The target is a bacterial KaiB domain protein. The site is a stretch of its β-sheet, together with the loops and helices on either side.

Target sequence: MYSLTLFITGNGPASARAEQNLRRICDHAMDGQVRLEIVDVLQSPELAEEEGILATPTLIKRAPPPIRRLIGDLSDEAQVLAGLDFYPSH

Starting design, a 64-residue minibinder: MSEEEEKLLEILKDEEIREEFRKLFAKGIRVKRFVEKGSYFEVKFEILDENGKVIRSIDDIFLL

All structures and effects on binding described here come from computation, and none has been measured. Each variant is made from the reference, the best design so far, and compared with it. The starting design is the first reference.

Problem. What does Tyr40Leu+Phe45Asp, in a loop and the second strand of the binder, do to predicted affinity?

Solution. It decreases sharply, and the reference stands. Binder Tyr40 only grazes target Gln79, while Phe45 rests on target Leu54. The variant cannot be placed reliably on the target. A carboxylate beside that leucine is a plausible cause, but the mutations are not tested separately.

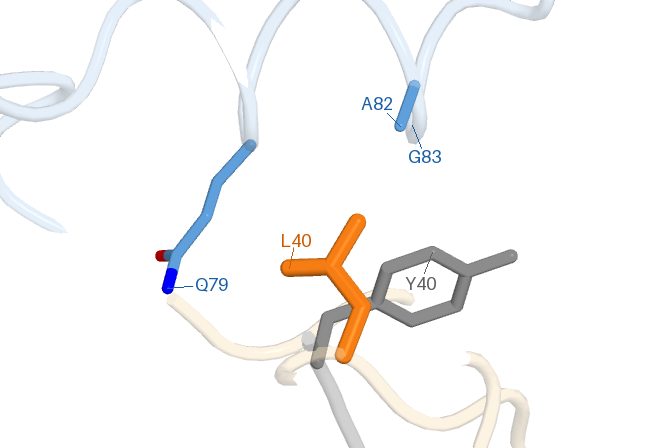
Tyr40Leu near target Gln79, Ala82 and Gly83, with the old side chain gray, the new one orange and target residues blue. The close-ups each come from a single predicted structure, whose polar contacts are dashed; the discussion ignores those that don't recur across predictions.

Problem. How does Leu64Val, at the binder's C-terminus, fare?

Solution. Predicted affinity is about the same, and leucine stays. Valine keeps the backbone hydrogen bond to target Ile71 and the contact with Leu70, but no longer reaches Gln79 or Val80. Binder Leu63 also comes off target Ile71. These losses appear to cost little here.

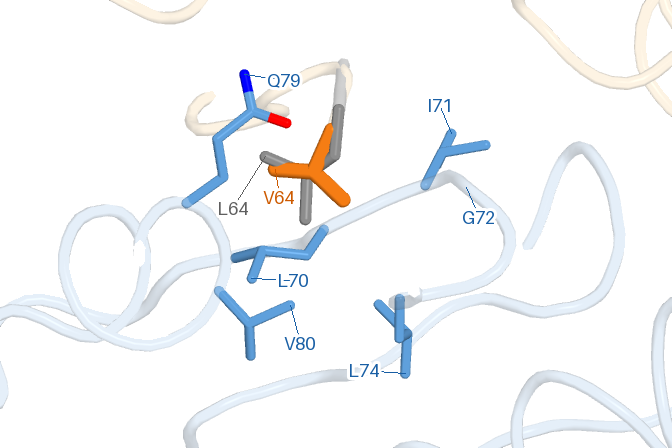
Leu64Val among target Leu70, Ile71, Gln79 and Val80.

Problem. What follows from lengthening an acidic loop residue with Asp14Glu?

Solution. Predicted affinity holds level, so the mutation is dropped. Either acid forms a salt bridge with target Arg17. Glutamate also touches target Asp73, where the like charge may offset any benefit of the added contact.

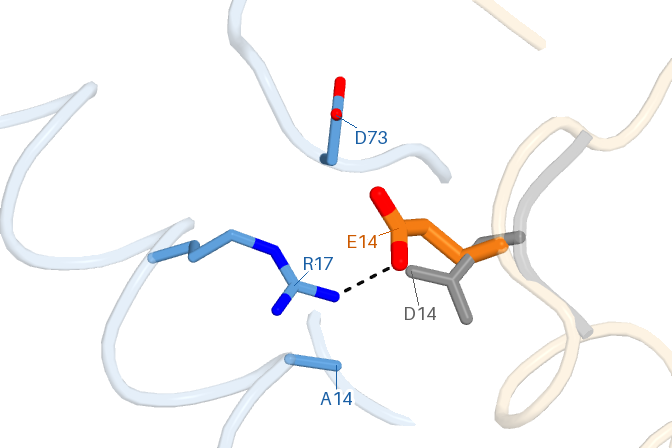
Asp14Glu with target Ala14, Arg17 and Asp73.

Problem. Ile61Glu+Leu64Lys puts charges in the binder's third strand and tail. What happens?

Solution. Predicted affinity decreases steeply, and the pair is discarded. In the reference, binder Ile61 lies against target Arg69 and Ile71, and binder Leu64 against target Leu70, Gln79 and Val80. No dependable complex emerges for the variant. Burying charge on this largely nonpolar surface is probably costly, though either mutation could be responsible.

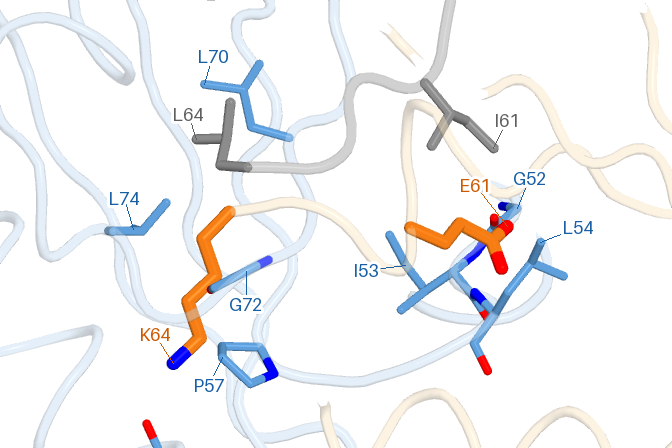
Ile61Glu+Leu64Lys laid onto the reference pose, with target residues including Leu54, Pro57, Leu70 and Leu74.

Problem. What is the effect of Asp60Arg+Leu63Tyr, both in the third strand?

Solution. There is a large decrease in predicted affinity, and neither is kept. Binder Asp60 has a salt bridge to target Arg68 and a backbone hydrogen bond to Arg69, while binder Leu63 touches target Ile71. The variant's placement is uncertain. Repulsion among arginines is a reasonable guess, but the bulkier tyrosine may contribute.

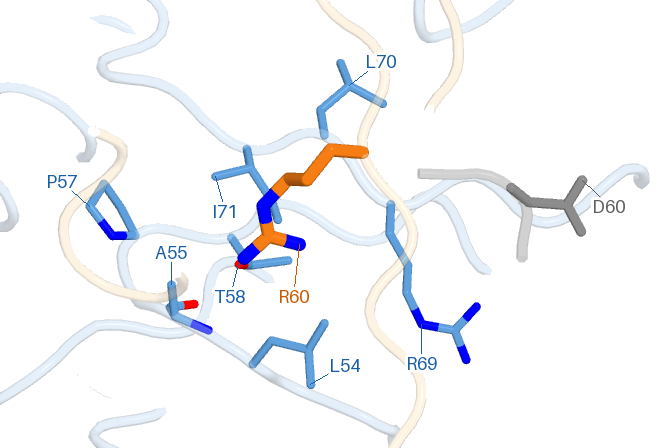
Asp60Arg laid onto the reference pose, near target Leu54, Thr58, Arg69 and Ile71.

Problem. How does Phe21Ala+Asp59Tyr, in the second helix and third strand, compare?

Solution. Predicted affinity decreases greatly, leaving the reference in place. Binder Phe21 covers target Ala55 and Ile71, and the backbone of binder Asp59 hydrogen-bonds to target Arg69. Removing the ring may leave a gap, but with paired mutations and no trustworthy model of the complex, that remains an inference.

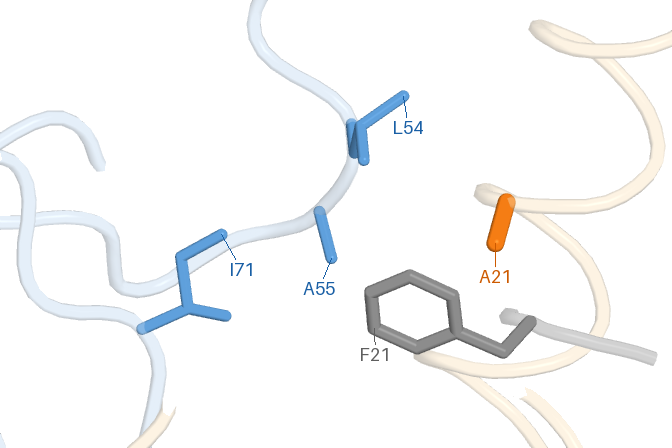
Phe21Ala beside target Leu54, Ala55 and Ile71.

Problem. Asp14Trp+Leu64Glu alters a loop and the tail. Where does predicted affinity go?

Solution. It stays about level, and the pair is not adopted. Binder Trp14 trades the salt bridge with target Arg17 for contact with Asp73. Binder Glu64 gives up leucine's packing and strand pairing, and its backbone bonds to target Gln79 instead. Elsewhere, binder Asp60 gains a salt bridge and Ile61 a backbone bond, both to target Arg69, while the binder's second helix loses contacts. Gains and losses may cancel.

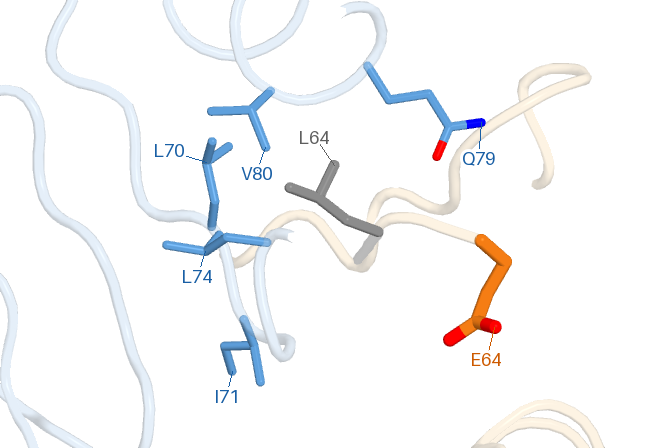
Leu64Glu with target Leu70, Ile71, Gln79 and Val80.

Problem. What does Leu24Lys do in the second helix?

Solution. Predicted affinity is essentially unchanged, and Leu24 remains. Lysine still lies against target Leu54, presumably using the hydrocarbon part of its side chain. Binder Glu16 loses its hydrogen bond to target Ala14, and binder Leu64 its contact with target Val80, without evident cost.

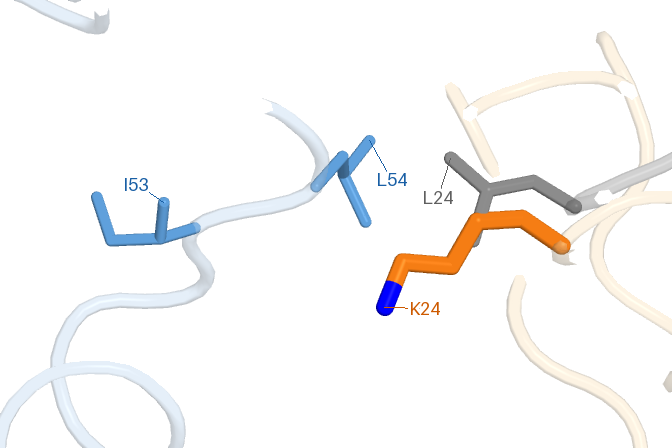
Leu24Lys next to target Ile53 and Leu54.

Problem. Asp60Tyr replaces an acid in the third strand with an aromatic ring. What is the result?

Solution. Predicted affinity increases, and this variant becomes the reference. Binder residue 60 gives up its salt bridge to target Arg68 and its backbone bond to Arg69. The tyrosine instead nestles among target Leu54, Thr58, Arg69 and Ile71 and hydrogen-bonds to the backbone of Gly52 and Leu54. A ring tipped with a hydroxyl seems well suited to a nonpolar recess with exposed backbone groups.

The pose also shifts, and the third strand appears to slide by one residue. Binder Ile61 now pairs with target Arg69 and Ile71, as binder Phe62 did, and binder Leu63 takes over the contacts of Leu64. Binder Asp14, Glu16 and Ile17 lose their respective contacts with target Arg17, Ala14 and Pro57.

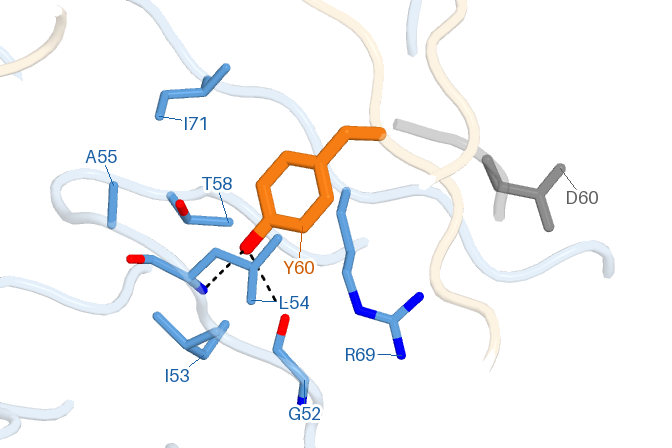
Asp60Tyr with the old binder laid onto the new pose, among target Gly52, Leu54, Thr58, Arg69 and Ile71.

Problem. What comes of reversing a charge in the first strand with Glu36Lys?

Solution. Predicted affinity hardly moves, and the reference is retained. Neither side chain makes a lasting contact with the target, which probably explains the indifference.

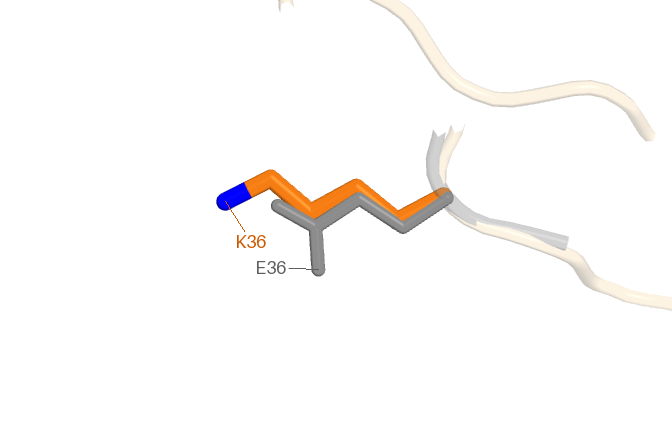
Glu36Lys, with no target residue close enough to draw.

Problem. How does Tyr60Glu, in the third strand, perform?

Solution. Predicted affinity decreases, so Tyr60 stays. Glutamate forms a salt bridge with target Arg69 and still touches Ile71, but loses the hydrogen bonds to target Gly52 and Leu54 and the packing against Leu54 and Thr58. A complementary charge apparently cannot make up for leaving the recess unfilled.

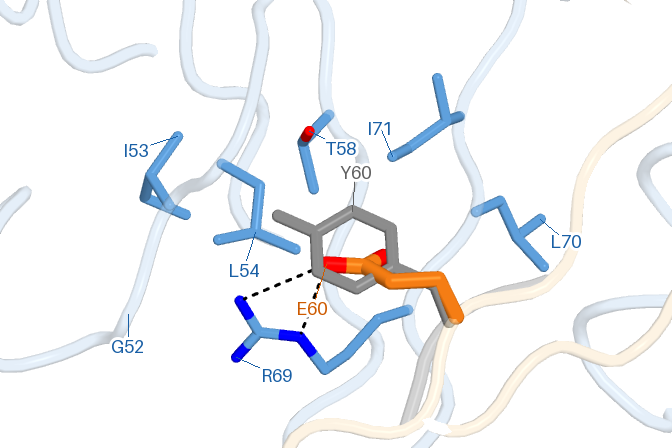
Tyr60Glu among target Gly52, Leu54, Thr58, Arg69 and Ile71.

Problem. What happens with Ile61Glu+Leu64Tyr, in the third strand and tail?

Solution. Predicted affinity decreases sharply, and the variant is set aside. Binder Ile61 sits against target Arg68 and Leu70 in the middle of the strand pairing, whereas binder Leu64 now merely brushes target Gln79. The variant has no reliable placement. The reference contacts make Glu61 the likelier cause, although this pair alone cannot show it.

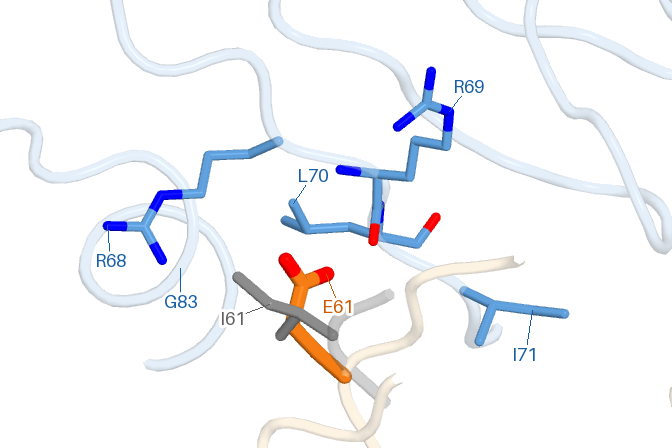
Ile61Glu laid onto the reference pose, with target Arg68, Arg69, Leu70, Ile71 and Gly83.

Problem. What does Leu63Tyr do by itself at the end of the third strand?

Solution. It decreases predicted affinity and is not kept. Leucine fits against target Leu70, Gln79 and Val80 and pairs with the backbone of Ile71. Tyrosine gains a hydrogen bond to the backbone of target Gln79 but loses both Val80 and the pairing. The ring may be too large to sit there with the strand in place.

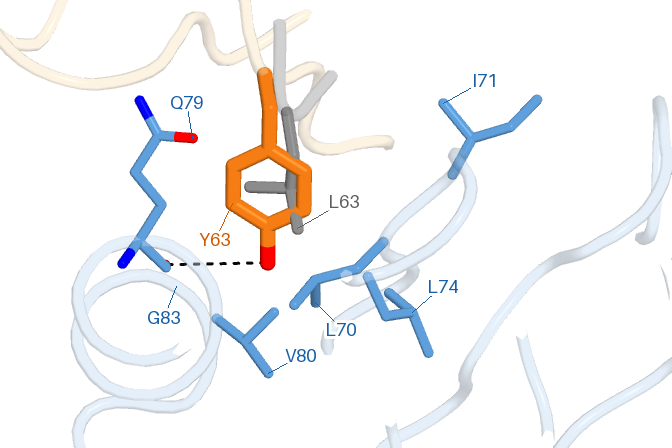
Leu63Tyr beside target Leu70, Ile71, Gln79 and Val80.

Problem. How does shortening an acid in the second helix with Glu20Asp turn out?

Solution. Predicted affinity is little changed, and Glu20 stays. Glutamate only skims target Leu54, Ala55 and Thr56, and aspartate skims Ala55, so there seems little to lose.

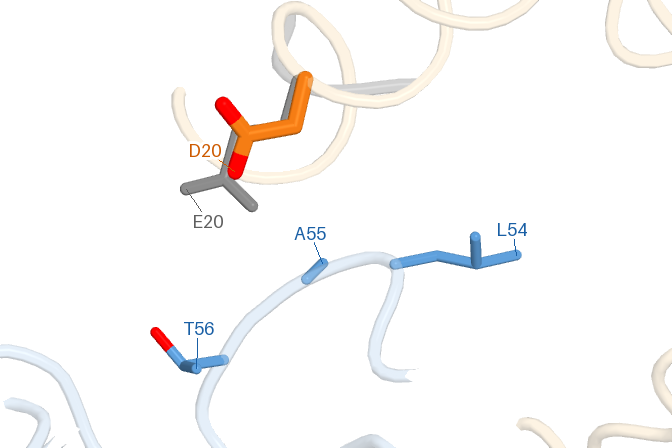
Glu20Asp near target Leu54, Ala55 and Thr56.

Problem. And what of Leu64Tyr alone, in the tail?

Solution. Predicted affinity is about the same, so the reference carries on. Tyrosine exchanges a faint contact with target Gln79 for packing against Gly72. Its neutrality points to Ile61Glu as the damaging part of Ile61Glu+Leu64Tyr.

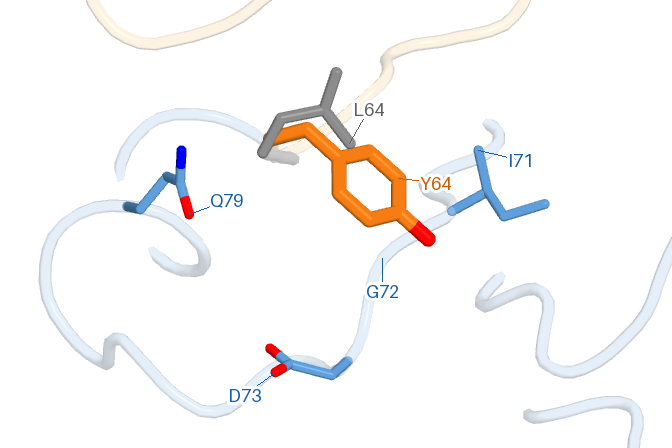
Leu64Tyr with target Ile71, Gly72, Asp73 and Gln79.

Problem. What does Leu64Val do now that the binder carries Tyr60?

Solution. Predicted affinity increases, giving a new reference. The backbone of binder Val64 hydrogen-bonds to target Gln79, which leucine only brushed. Valine may favor a backbone shape that allows this bond, though the contacts explain the gain only partly. The same mutation was neutral before the pose shifted.

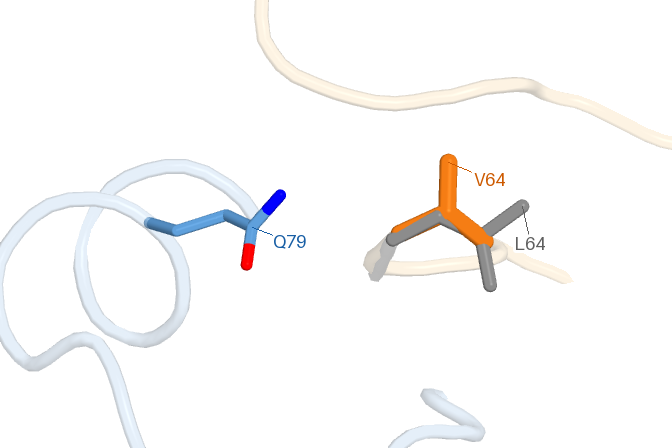
Leu64Val beside target Gln79.

Problem. What is the effect of Ile17Lys+Phe34Val, in the second helix and first strand?

Solution. Predicted affinity increases, and both mutations join the reference. Binder Ile17 has no persistent target contact, whereas Lys17 hydrogen-bonds to the backbone of target Thr56. Binder residue 34 makes no steady contact in either form. The new bond is the visible change, but an indirect effect of Val34 cannot be excluded.

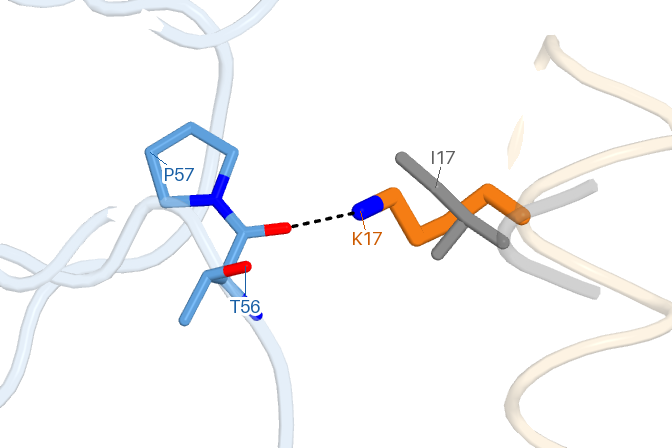
Ile17Lys with target Thr56 and Pro57.

Problem. Leu63Asn puts a polar side chain of similar size in the third strand. What follows?

Solution. Predicted affinity decreases greatly, and Leu63 stays. Leucine's packing against target Leu70, Gln79 and Val80 and its backbone bond to Ile71 give way to glancing contacts with Ile71 and Gln79. Taken with Leu63Tyr, this suggests that the position needs both nonpolar character and a suitable shape.

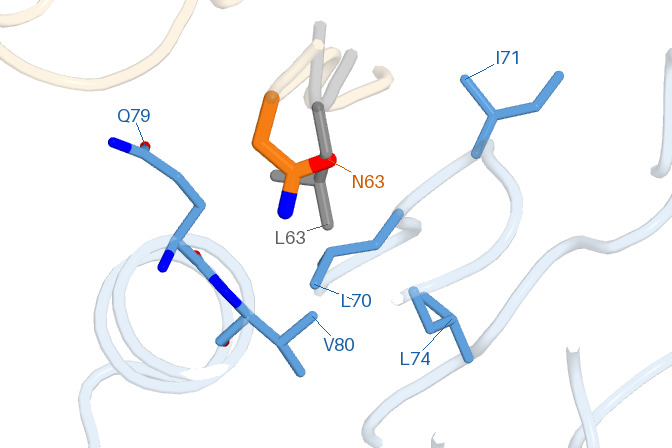
Leu63Asn among target Leu70, Ile71, Leu74, Gln79 and Val80.

The best design carries Ile17Lys+Phe34Val+Asp60Tyr+Leu64Val. Its predicted affinity is far above that of the starting design, and its interface is modelled with confidence.

Final sequence: MSEEEEKLLEILKDEEKREEFRKLFAKGIRVKRVVEKGSYFEVKFEILDENGKVIRSIDYIFLV

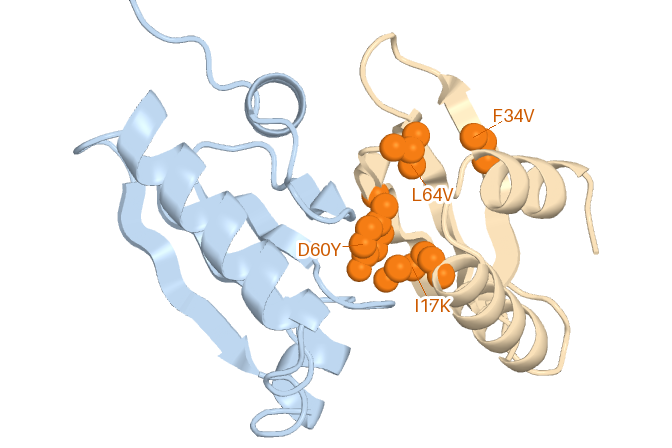
The final complex, with the target pale blue, the binder pale orange and side chains that differ from the start as orange spheres.

The predictions favor a binder strand that pairs with the backbone of target Arg69 and Ile71. On that strand, they favor tyrosine at 60, packing against target Leu54, Thr58 and Ile71 while bonding to the loop backbone. They also favor branched aliphatic residues at 61 and 63, covering target Leu70 and Val80. Valine suits binder position 64 in this pose, and Lys17 is favored together with Val34. Binder Phe21 and Phe45, over target Ala55 and Leu54, look worth preserving, although each was changed only as part of a pair.

Binder positions 14, 20, 24 and 36 tolerate the mutations tried. The predictions argue against an acid at 60 or 61, even with target arginines nearby, and against a polar or oversized side chain at 63.